# A Nanobody on a Greasy, Arginine-Edged Helix: A Study in Molecular Recognition

How does a small binder grip a surface that is oily in the middle and positively charged around it? The site studied here is a helix with valine, leucine and methionine side chains, bordered by arginines and flanked by loops rich in aromatic residues. A binder must cover the oily part without burying unpaired charge, and must place its own charges where the arginines can use them.

The target is phospholipase A2 from Gamasina, a member of a family of enzymes that cleave phospholipids; the sequence shown may be one domain of it. The binder is a nanobody. Every structure and outcome below was computed by a prediction model, and none has been tested at the bench. Residues are numbered sequentially along each chain, not by an antibody scheme.

Target sequence: MRQVYLLSLLVFLAVVAAQSEGRQGSWYIFPGTKWCGKGNRAKNYDDLGEADDTDRCCRAHDKAPGGIKSGQTVHNITNKFKYTIKTCAADEEFRQCLKNVDSRISRMVGTVFFNVLKAKCYAHGQPQACEKKSWSGCERYYTLQNFPEGWHLYESPHF

Starting nanobody: QVQLVESGGGLVQPGGSLRLSCAASGFTSRIALVNWYRQVPGQGLEWVTSIALNGSTFYADSVKGRFTVSRDNPKSTVSLQMNSLKPEDTGVYYCMALLWDDLSKEHWGQGTQVTVSS

In silico complex, binder last:
Amino acid sequence: MRQVYLLSLLVFLAVVAAQSEGRQGSWYIFPGTKWCGKGNRAKNYDDLGEADDTDRCCRAHDKAPGGIKSGQTVHNITNKFKYTIKTCAADEEFRQCLKNVDSRISRMVGTVFFNVLKAKCYAHGQPQACEKKSWSGCERYYTLQNFPEGWHLYESPHF
Amino acid sequence: QVQLVESGGGLVQPGGSLRLSCAASGFTSRIALVNWYRQVPGQGLEWVTSIALNGSTFYADSVKGRFTVSRDNPKSTVSLQMNSLKPEDTGVYYCMALLWDDLSKEHWGQGTQVTVSS
């Protein structure tokens, strides 16, 4: 009975979690958006907030292929952060999308994501080392030219 | 656990000014973004302004030019200077903090009442 009940409870929780995607309101979502933040508050793919141009950028970023979820290991990278690590290509597309919108909300999202949080991304390439450090971390990176390519974490350019 | 307490609300005439404070305690070194929201009677929760750890500020169109948000990091306080107040600014004002190591978890204060009427 306990084993059957526990298994049934896990299946039930998975179904409830899938349906409670509409409860993403417990996670921070940037003003005027439904896709900008952890998870989303959108009822479906076409559901956008009042800041629809910015929200399209966030939606595309959320839907981009790839990603290393919190606690997951992919390509020998274990994600110890509380957010999903996206590919560097996806983060760069996101950065450019937000810059092209150039609204109050898009600048807020871009500033927080790239300049305040300095979110990490992953890519296949040569490793980098810090050239110049400051009290807030590394200010400038350089590529280790004599090292082989592999999967590494990187920091995207500032917004 | 981060705890937030708002203060400075009250009754003011149209055109008047108020200064709200949001005092943070707990693990305040982890705060990356502080937001001000307001609950306006008969409406939902409305974003007012935000200030980020790096000093960047952001304002809703309805308050831009009248409200100024600022931080005093040593005192772990955020202030909201509200000038040229209108009856439409009446509501309960909340501060909310996001931590840089877990942006998904919102830390809310209990709110402070602002009433703008003649």
């Amino acid at each position: 009975m306990r084993q059957v009940y526990l298994l049934s409870l896990l299946v039930f929780l998975a179904v409830v979690a899938a349906q409670s995607e509409g409860r993403q309101g417990s996670w921070y979502i940037f003003p005027g958006t439904k896709w900008c933040g952890k998870g989303n508050r959108a009822k479906n793919y076409d559901d956008l907030g009042e800041a629809d141009d910015t929200d399209r950028c966030c939606r595309a970023h959320d839907k981009a292929p790839g990603g290393i979820k919190s606690g997951q290991t992919v390509h020998n990278i274990t994600n110890k952060f509380k957010y999903t690590i996206k590919t560097c290509a996806a983060d760069e597309e996101f950065r450019q999308c937000l810059k092209n919108v150039d609204s109050r909300i898009s600048r807020m999202v871009g500033t927080v994501f790239f300049n305040v949080l300095k979110a990490k991304c992953y890519a296949h390439g040569q490793p980098q080392a810090c050239e110049k450090k400051s009290w807030s971390g590394c200010e400038r990176y350089y590529t280790l030219q004599n090292f082989p390519e592999g999967w590494h974490l990187y920091e995207s350019p500032h917004f | 656990q981060v705890q937030l307490v708002e203060s400075g609300g009250g009754l003011v005439q149209p055109g008047g000014s108020l200064r709200l404070s949001c005092a943070a305690s707990g693990f305040t070194s982890r705060i990356a973004l502080v937001n001000w929201y307001r609950q306006v009677p008969g409406q939902g929760l409305e974003w007012v302004t935000s200030i980020a750890l790096n000093g960047s500020t952001f304002y809703a169109d309805s308050v831009k030019g009248r409200f100024t948000v600022s931080r005093d990091n040593p005192k772990s306080t955020v202030s909201l200077q509200m000038n040229s107040l209108k009856p439409e600014d009446t509501g309960v004002y909340y501060c909310m903090a996001l931590l840089w190591d877990d942006l998904s978890k919102e830390h809310w204060g209990q709110g402070t009442q602002v009433t703008v009427s003649s």

In the starting model, the binder's Leu33 (CDR1), Phe58 (CDR2) and Leu103 (CDR3) covered the target helix at Val112, Met108 and Thr111, and Leu117. The binder's Asp61 paired with target Arg104, while its Met96, Leu98 and Glu106 met target Tyr28. This design was the first baseline. Each trial was compared with the baseline of the moment, which changed only when a variant surpassed it.

## 1. Ala52→Asp + Trp100→Phe

With these swaps in CDR2 and CDR3, the design was much less likely to bind, by the model, and the baseline stayed. Ala52 had lightly touched target Val116, and Trp100 had lightly touched target Leu117. The model gave no reliable placement for either replacement. A charged Asp near oily Val116 may have been unfavorable, but the trial cannot separate the two swaps.

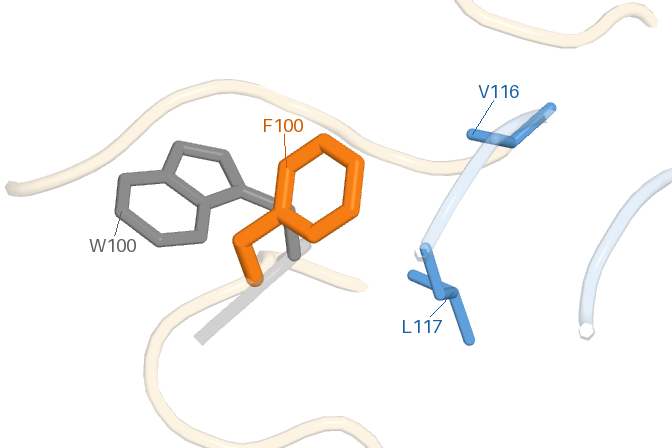
Close-up of the binder's Trp100→Phe near target Val116 and Leu117, with the variant laid onto the earlier design's pose; the old side chain is gray, the new one orange and the target blue. Dashes in these pictures mark polar contacts in a single prediction; the text follows the consensus of the predictions, so the two can differ.

## 2. Leu98→Val

This single CDR3 swap strongly outperformed the baseline in silico and was carried forward. Both the old Leu98 and the new Val98 packed against target Tyr28, so the contact at the swapped position does not explain the gain. Elsewhere, the binder's Glu106 gained a salt bridge with target Arg41, a pairing of opposite charges that may have helped.

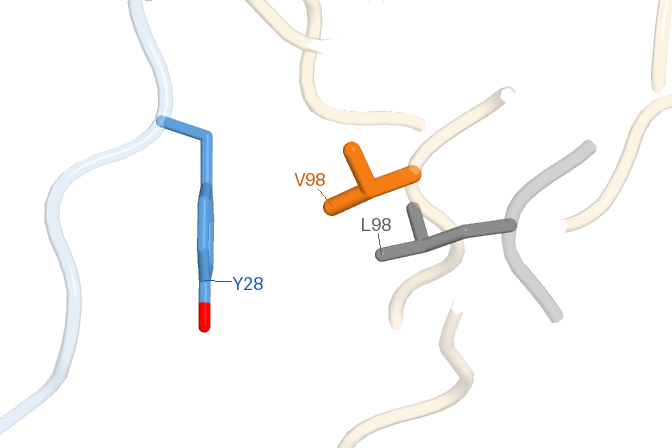
Close-up of the binder's Leu98→Val beside target Tyr28.

## 3. Ala32→Gly + Asn54→Asp

Together, these swaps in CDR1 and CDR2 were predicted to boost binding plainly, and the pair joined the baseline. Ala32 had brushed target Val116 and Leu117; Gly32 kept only the touch on Val116. Asn54 had packed on Val116, whereas Asp54 lightly met Thr111, Asn115 and Val116. In CDR3, Leu103 now also packed on target Val112, and Lys105 on target Trp27. The added oily contact at Leu103 may have contributed, though credit cannot be divided between the swaps.

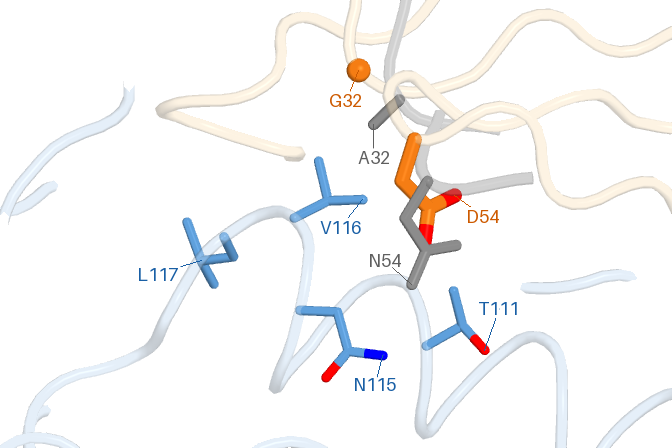
Close-up of the binder's Asn54→Asp and Ala32→Gly, with target Thr111, Asn115, Val116 and Leu117.

## 4. Leu53→Glu + Asp54→Ser + Phe58→Leu

Predicted affinity decreased sharply with this CDR2 trio, so the baseline was kept. Leu53 had packed on target Val116, Asp54 had made light contacts around it, and Phe58 had covered target Arg107, Met108 and Thr111. None of the three new side chains could be placed dependably. Exchanging oily Leu53 for charged Glu probably suited Val116 poorly, but the other two swaps may share the blame.

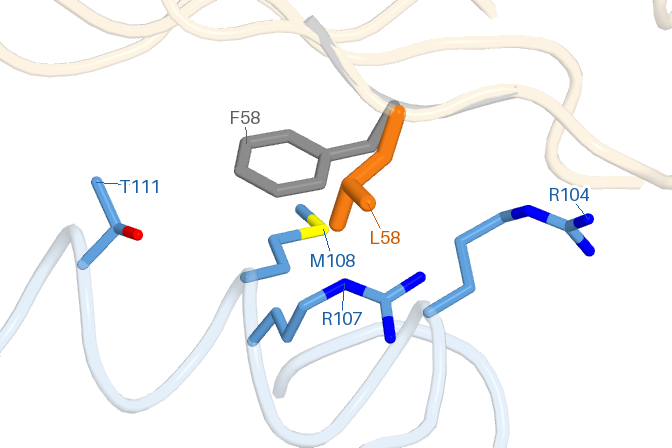
Close-up of the binder's Phe58→Leu near target Arg104, Arg107, Met108 and Thr111, with the variant laid onto the earlier design's pose.

## 5. Arg30→Ser + Val98→Leu

This CDR1 and CDR3 pair was expected to reduce affinity greatly, and it was not adopted. Arg30 had lightly touched target Trp135; the much smaller Ser30 held no lasting contact, perhaps because it was too short. Leu98 still packed on target Tyr28. Backbone hydrogen bonds from the binder's Glu106 to the backbones of target Gly25 and Ser26 disappeared, as did one from the backbone of Trp108 to target Gln24.

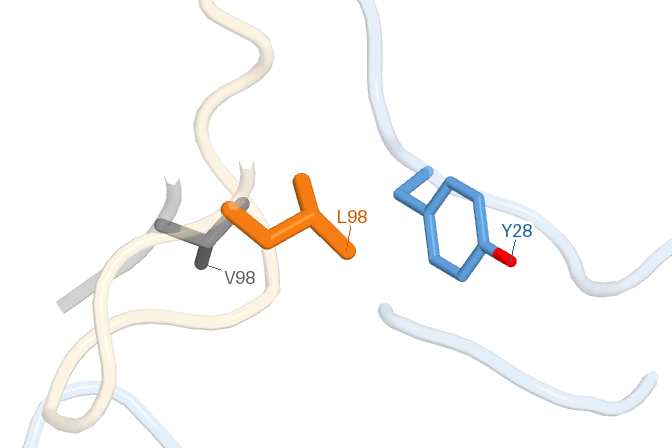
Close-up of the binder's Val98→Leu beside target Tyr28.

## 6. Arg30→Ser + Gly32→Ala + Val98→Leu

Adding Gly32→Ala to the previous pair gave a variant that also underperformed the baseline in silico by a wide margin. Ser30 again lacked a stable partner, Ala32 still grazed target Val116, and Leu98 still packed on Tyr28. The binder lost Leu103's packing on target Val112, Lys105's packing on Trp27, and one backbone hydrogen bond between Glu106 and Gly25. Weaker CDR3 packing may have mattered, but no single swap can be held responsible. The baseline was unchanged.

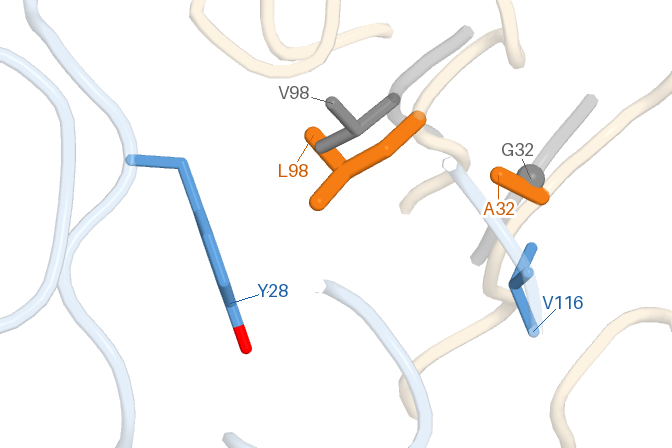
Close-up of the binder's Val98→Leu and Gly32→Ala, with target Tyr28 and Val116.

## 7. Gly32→Ala

Made alone, this CDR1 swap was predicted to diminish binding severely, and Gly32 remained in the baseline. The residue's own light touch on target Val116 survived. The changes lay in CDR3, where Trp100 lost its packing on Val116, Leu103 on Val112, and Lys105 on Trp27. Even the small added bulk of Ala may have disturbed the loop packing in this particular setting.

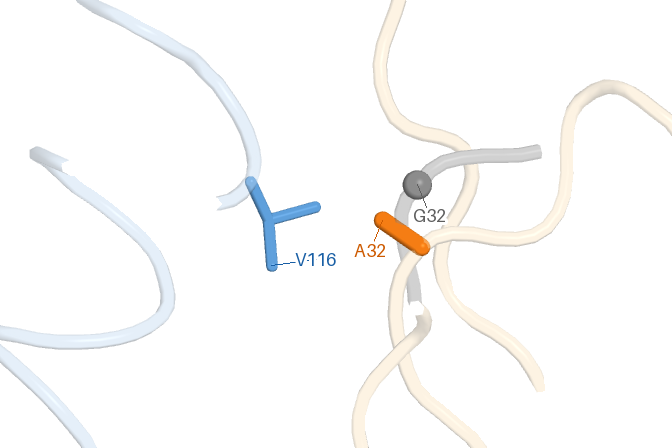
Close-up of the binder's Gly32→Ala near target Val116.

## 8. Arg30→Lys + Asp101→Glu + Glu106→Asp

Although each swap preserved charge, the trio was far less likely to bind, by the model, and was set aside. Arg30 had touched target Trp135, and Asp101 had no stable contact. Glu106 had done more, with salt bridges to target Arg23 and Arg41, backbone hydrogen bonds with Gly25 and Ser26, and packing on Ser26 and Tyr28. The model offered no trustworthy position for the replacements. Asp106, being shorter, may have reached the arginines less well.

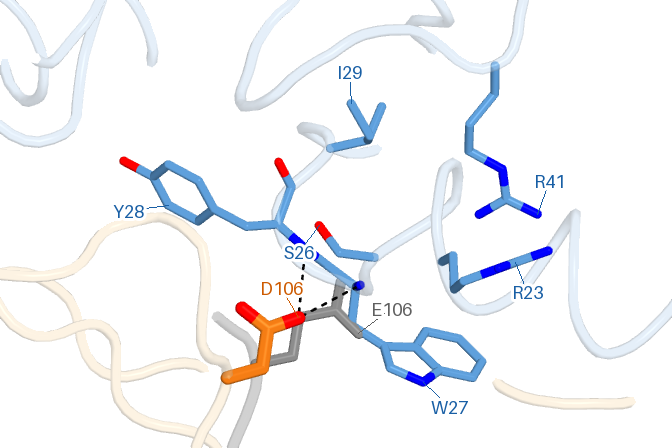
Close-up of the binder's Glu106→Asp among target Arg23, Ser26, Trp27, Tyr28, Ile29 and Arg41.

## 9. Asp54→Arg + Tyr59→Arg + Ser104→Thr

Predicted affinity fell heavily here, leaving the baseline in place. Asp54 had lightly met target Thr111, Asn115 and Val116, and the backbone of Tyr59 had hydrogen-bonded to target Arg104. Ser104 had packed on Trp27 and Lys38 and shared a backbone hydrogen bond with Tyr28. No confident arrangement emerged for the new residues. Two extra positive charges near an arginine-bearing helix probably invited repulsion.

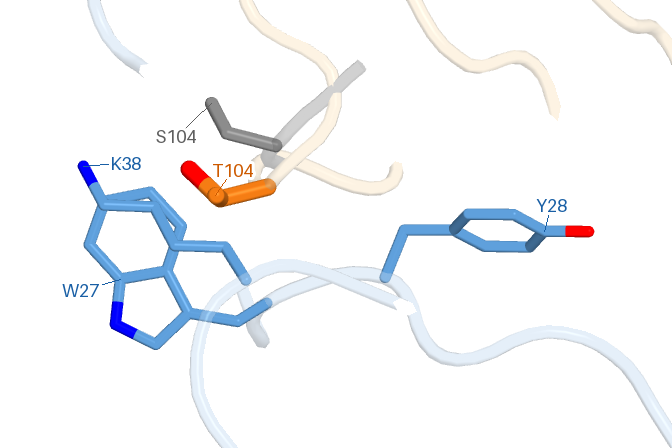
Close-up of the binder's Ser104→Thr near target Trp27, Tyr28 and Lys38, with the variant laid onto the earlier design's pose.

## 10. Ser50→Asp + Met96→Leu + Trp100→Tyr

These swaps were expected to reduce affinity by a large amount, and none was kept. In the baseline, Ser50 packed on target Met108, Met96 on Tyr28, and Trp100 on Val116. The variant's side chains had no dependable placement. A charge at position 50, facing oily Met108, is one plausible cost, though the trial does not isolate it.

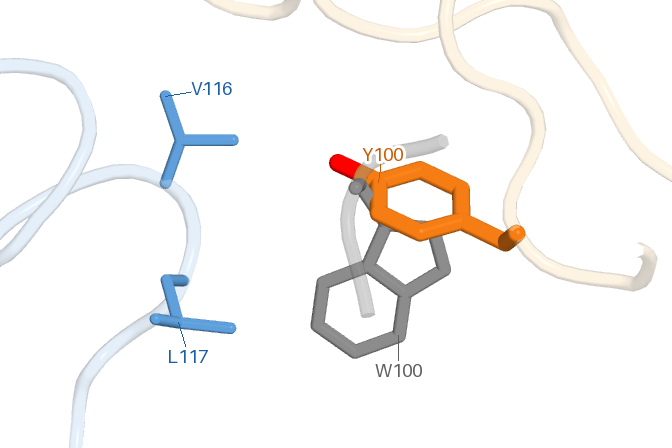
Close-up of the binder's Trp100→Tyr near target Val116 and Leu117, with the variant laid onto the earlier design's pose.

## 11. Ser50→Phe + Asp101→Glu + Ser104→Lys

The variant trailed far behind the baseline in silico and was not carried forward. Phe50 gained packing on target Phe30 and Val112 while keeping Met108. Glu101 still lacked a stable contact, and Lys104 retained all of Ser104's. Around them, the binder's Leu33 lost Met108, Phe58 lost Thr111, and Trp47 exchanged Ile105 for Met108. Bulky Phe50 may have crowded its neighbors, so more contact at one position did not mean stronger predicted binding.

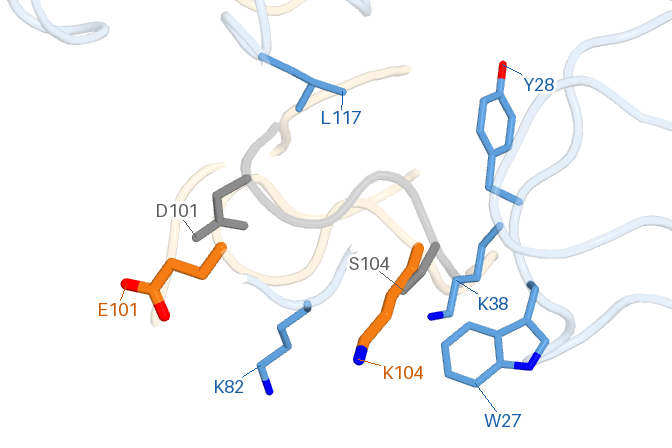
Close-up of the binder's Ser104→Lys and Asp101→Glu, with target Trp27, Tyr28, Lys38, Lys82 and Leu117.

## 12. Val98→Met + Leu103→Ile

This CDR3 pair was predicted to diminish binding strongly, so the baseline held. Met98 still packed on target Tyr28. Ile103 kept Leu117 but lost Val112. The binder's Phe58 also lost Thr111, Lys105 lost Trp27, and Trp47 traded Arg104 for Met108. Less oily contact may have contributed, but these modest shifts do not fully account for so large a drop.

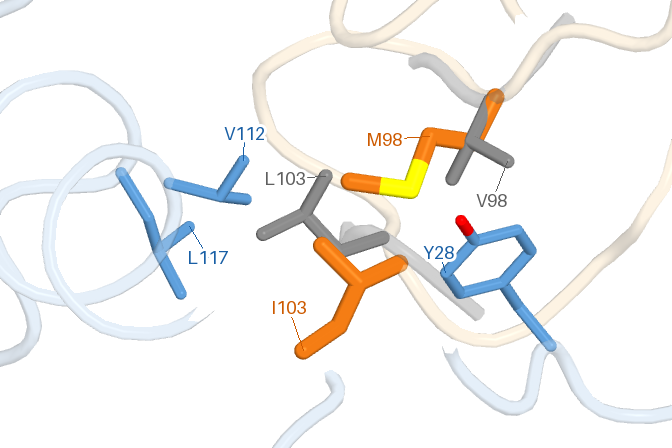
Close-up of the binder's Leu103→Ile and Val98→Met, with target Tyr28, Val112 and Leu117.

## 13. Gly32→Met + Ala52→Pro

Binding was judged less likely by the model, a plain rather than a large loss, and the baseline stood. Met32 and Pro52 both packed on target Val112, but the whole binder shifted. Leu33 exchanged Tyr28 and Val112 for Ile29, and Phe58 lost Thr111. The side chains of Asn35 and Tyr37 gained hydrogen bonds to the backbones of Ile29 and Tyr28. The larger side chains may have forced this move, whose new contacts did not compensate.

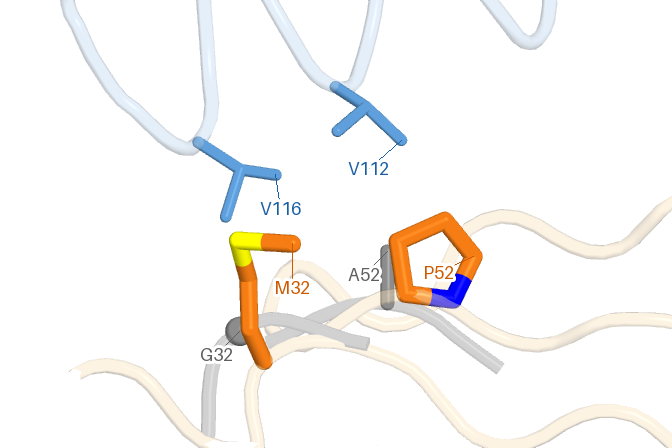
Close-up of the binder's Gly32→Met and Ala52→Pro near target Val112 and Val116.

## 14. Leu103→Val

Alone, this CDR3 swap plainly lowered predicted affinity, and Leu103 was retained. Leu103 had packed on target Val112 and Leu117; Val103 kept no lasting contact with the target. Both residues are oily, so the smaller size of Val is the likelier reason for the loss.

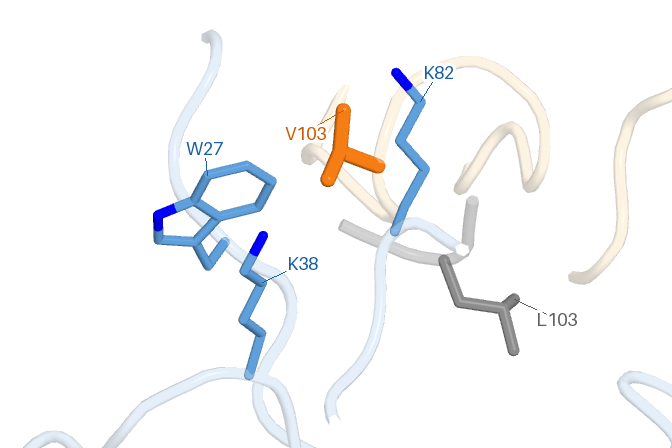
Close-up of the binder's Leu103→Val with target Trp27, Lys38 and Lys82, the old binder laid onto the new pose.

## 15. Tyr59→Phe + Val98→Leu + Leu103→Ile

This trio was expected to enhance affinity plainly and became the new baseline. Phe59 kept the backbone hydrogen bond to target Arg104, Leu98 still packed on Tyr28, and Ile103 held both Val112 and Leu117. The binder's Trp100 gained packing on Trp135, an aromatic contact that may have helped. Against that, Leu33 lost Met108, Lys105 lost Trp27, and Glu106 lost its salt bridge with Arg41.

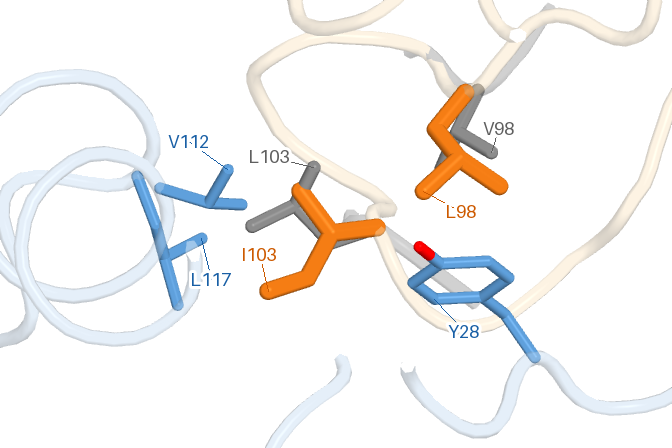
Close-up of the binder's Leu103→Ile and Val98→Leu, with target Tyr28, Val112 and Leu117.

## 16. Gly32→Ala + Trp100→Leu + Glu106→Gly

Predicted binding improved plainly once more, and these swaps entered the baseline. Ala32 still grazed target Val116. Leu100 kept Val116 but gave up Trp100's contacts with Leu117, Trp135 and Ser136. Gly106 lost Glu106's backbone hydrogen bonds with Gly25 and Ser26 and its packing on Ser26, Trp27 and Tyr28, leaving light touches on Gln24 and Ser26. Ile103 also lost Val112. Since contacts mostly shrank, they do not explain the gain; smaller Leu100 may have made room for Ala32.

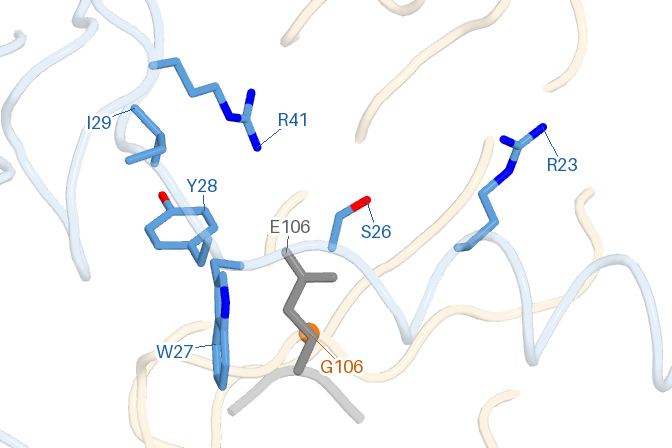
Close-up of the binder's Glu106→Gly among target Arg23, Ser26, Trp27, Tyr28, Ile29 and Arg41.

## The resulting design and what this target wants

The last variant was the best overall. It was predicted to bind far better than the start, with a confidently modelled interface. Positions 32 and 98 had returned to their original Ala and Leu, so five net changes remained: Asp54, Phe59, Leu100, Ile103 and Gly106.

Final nanobody: QVQLVESGGGLVQPGGSLRLSCAASGFTSRIALVNWYRQVPGQGLEWVTSIALDGSTFFADSVKGRFTVSRDNPKSTVSLQMNSLKPEDTGVYYCMALLLDDISKGHWGQGTQVTVSS

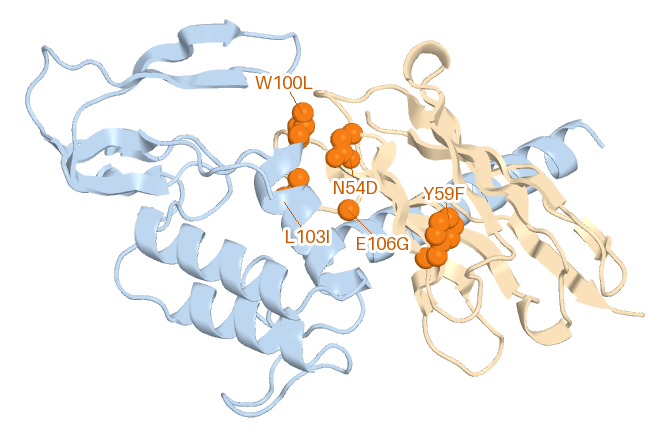
The whole final complex, with the target pale blue, the binder pale orange and the side chains that differ from the start shown as orange spheres.

The predictions favor an oily binder surface over the target helix. Leu33, Leu53, Phe58, Leu100 and Ile103 meet its Val112, Val116, Met108, Thr111 and Leu117, while Met96 and Leu98 cover Tyr28. At 103, Leu or Ile can serve, depending on context, but Val alone was too little. Position 98 accepts Val or Leu, again depending on its partners.

Charge needs careful placement. Asp61 suits Arg104, whereas Lys64 sits near that same arginine with a like charge. The trials that put acids at 52, 53 or 50, or arginines at 54 and 59, all fared much worse, though always alongside other swaps. A salt bridge from Glu106 looked useful early, yet Gly106 appeared in the best design, so that acid is not essential.

Small residues suit positions 32 and 50, and Ser104 makes good use of Trp27, Lys38 and the backbone of Tyr28. Gly32→Ala failed alone but was accepted alongside Leu100 and Gly106, a reminder to judge CDR1 and CDR3 together. Above all, the predictions favor a well-fitted whole over the largest possible number of contacts.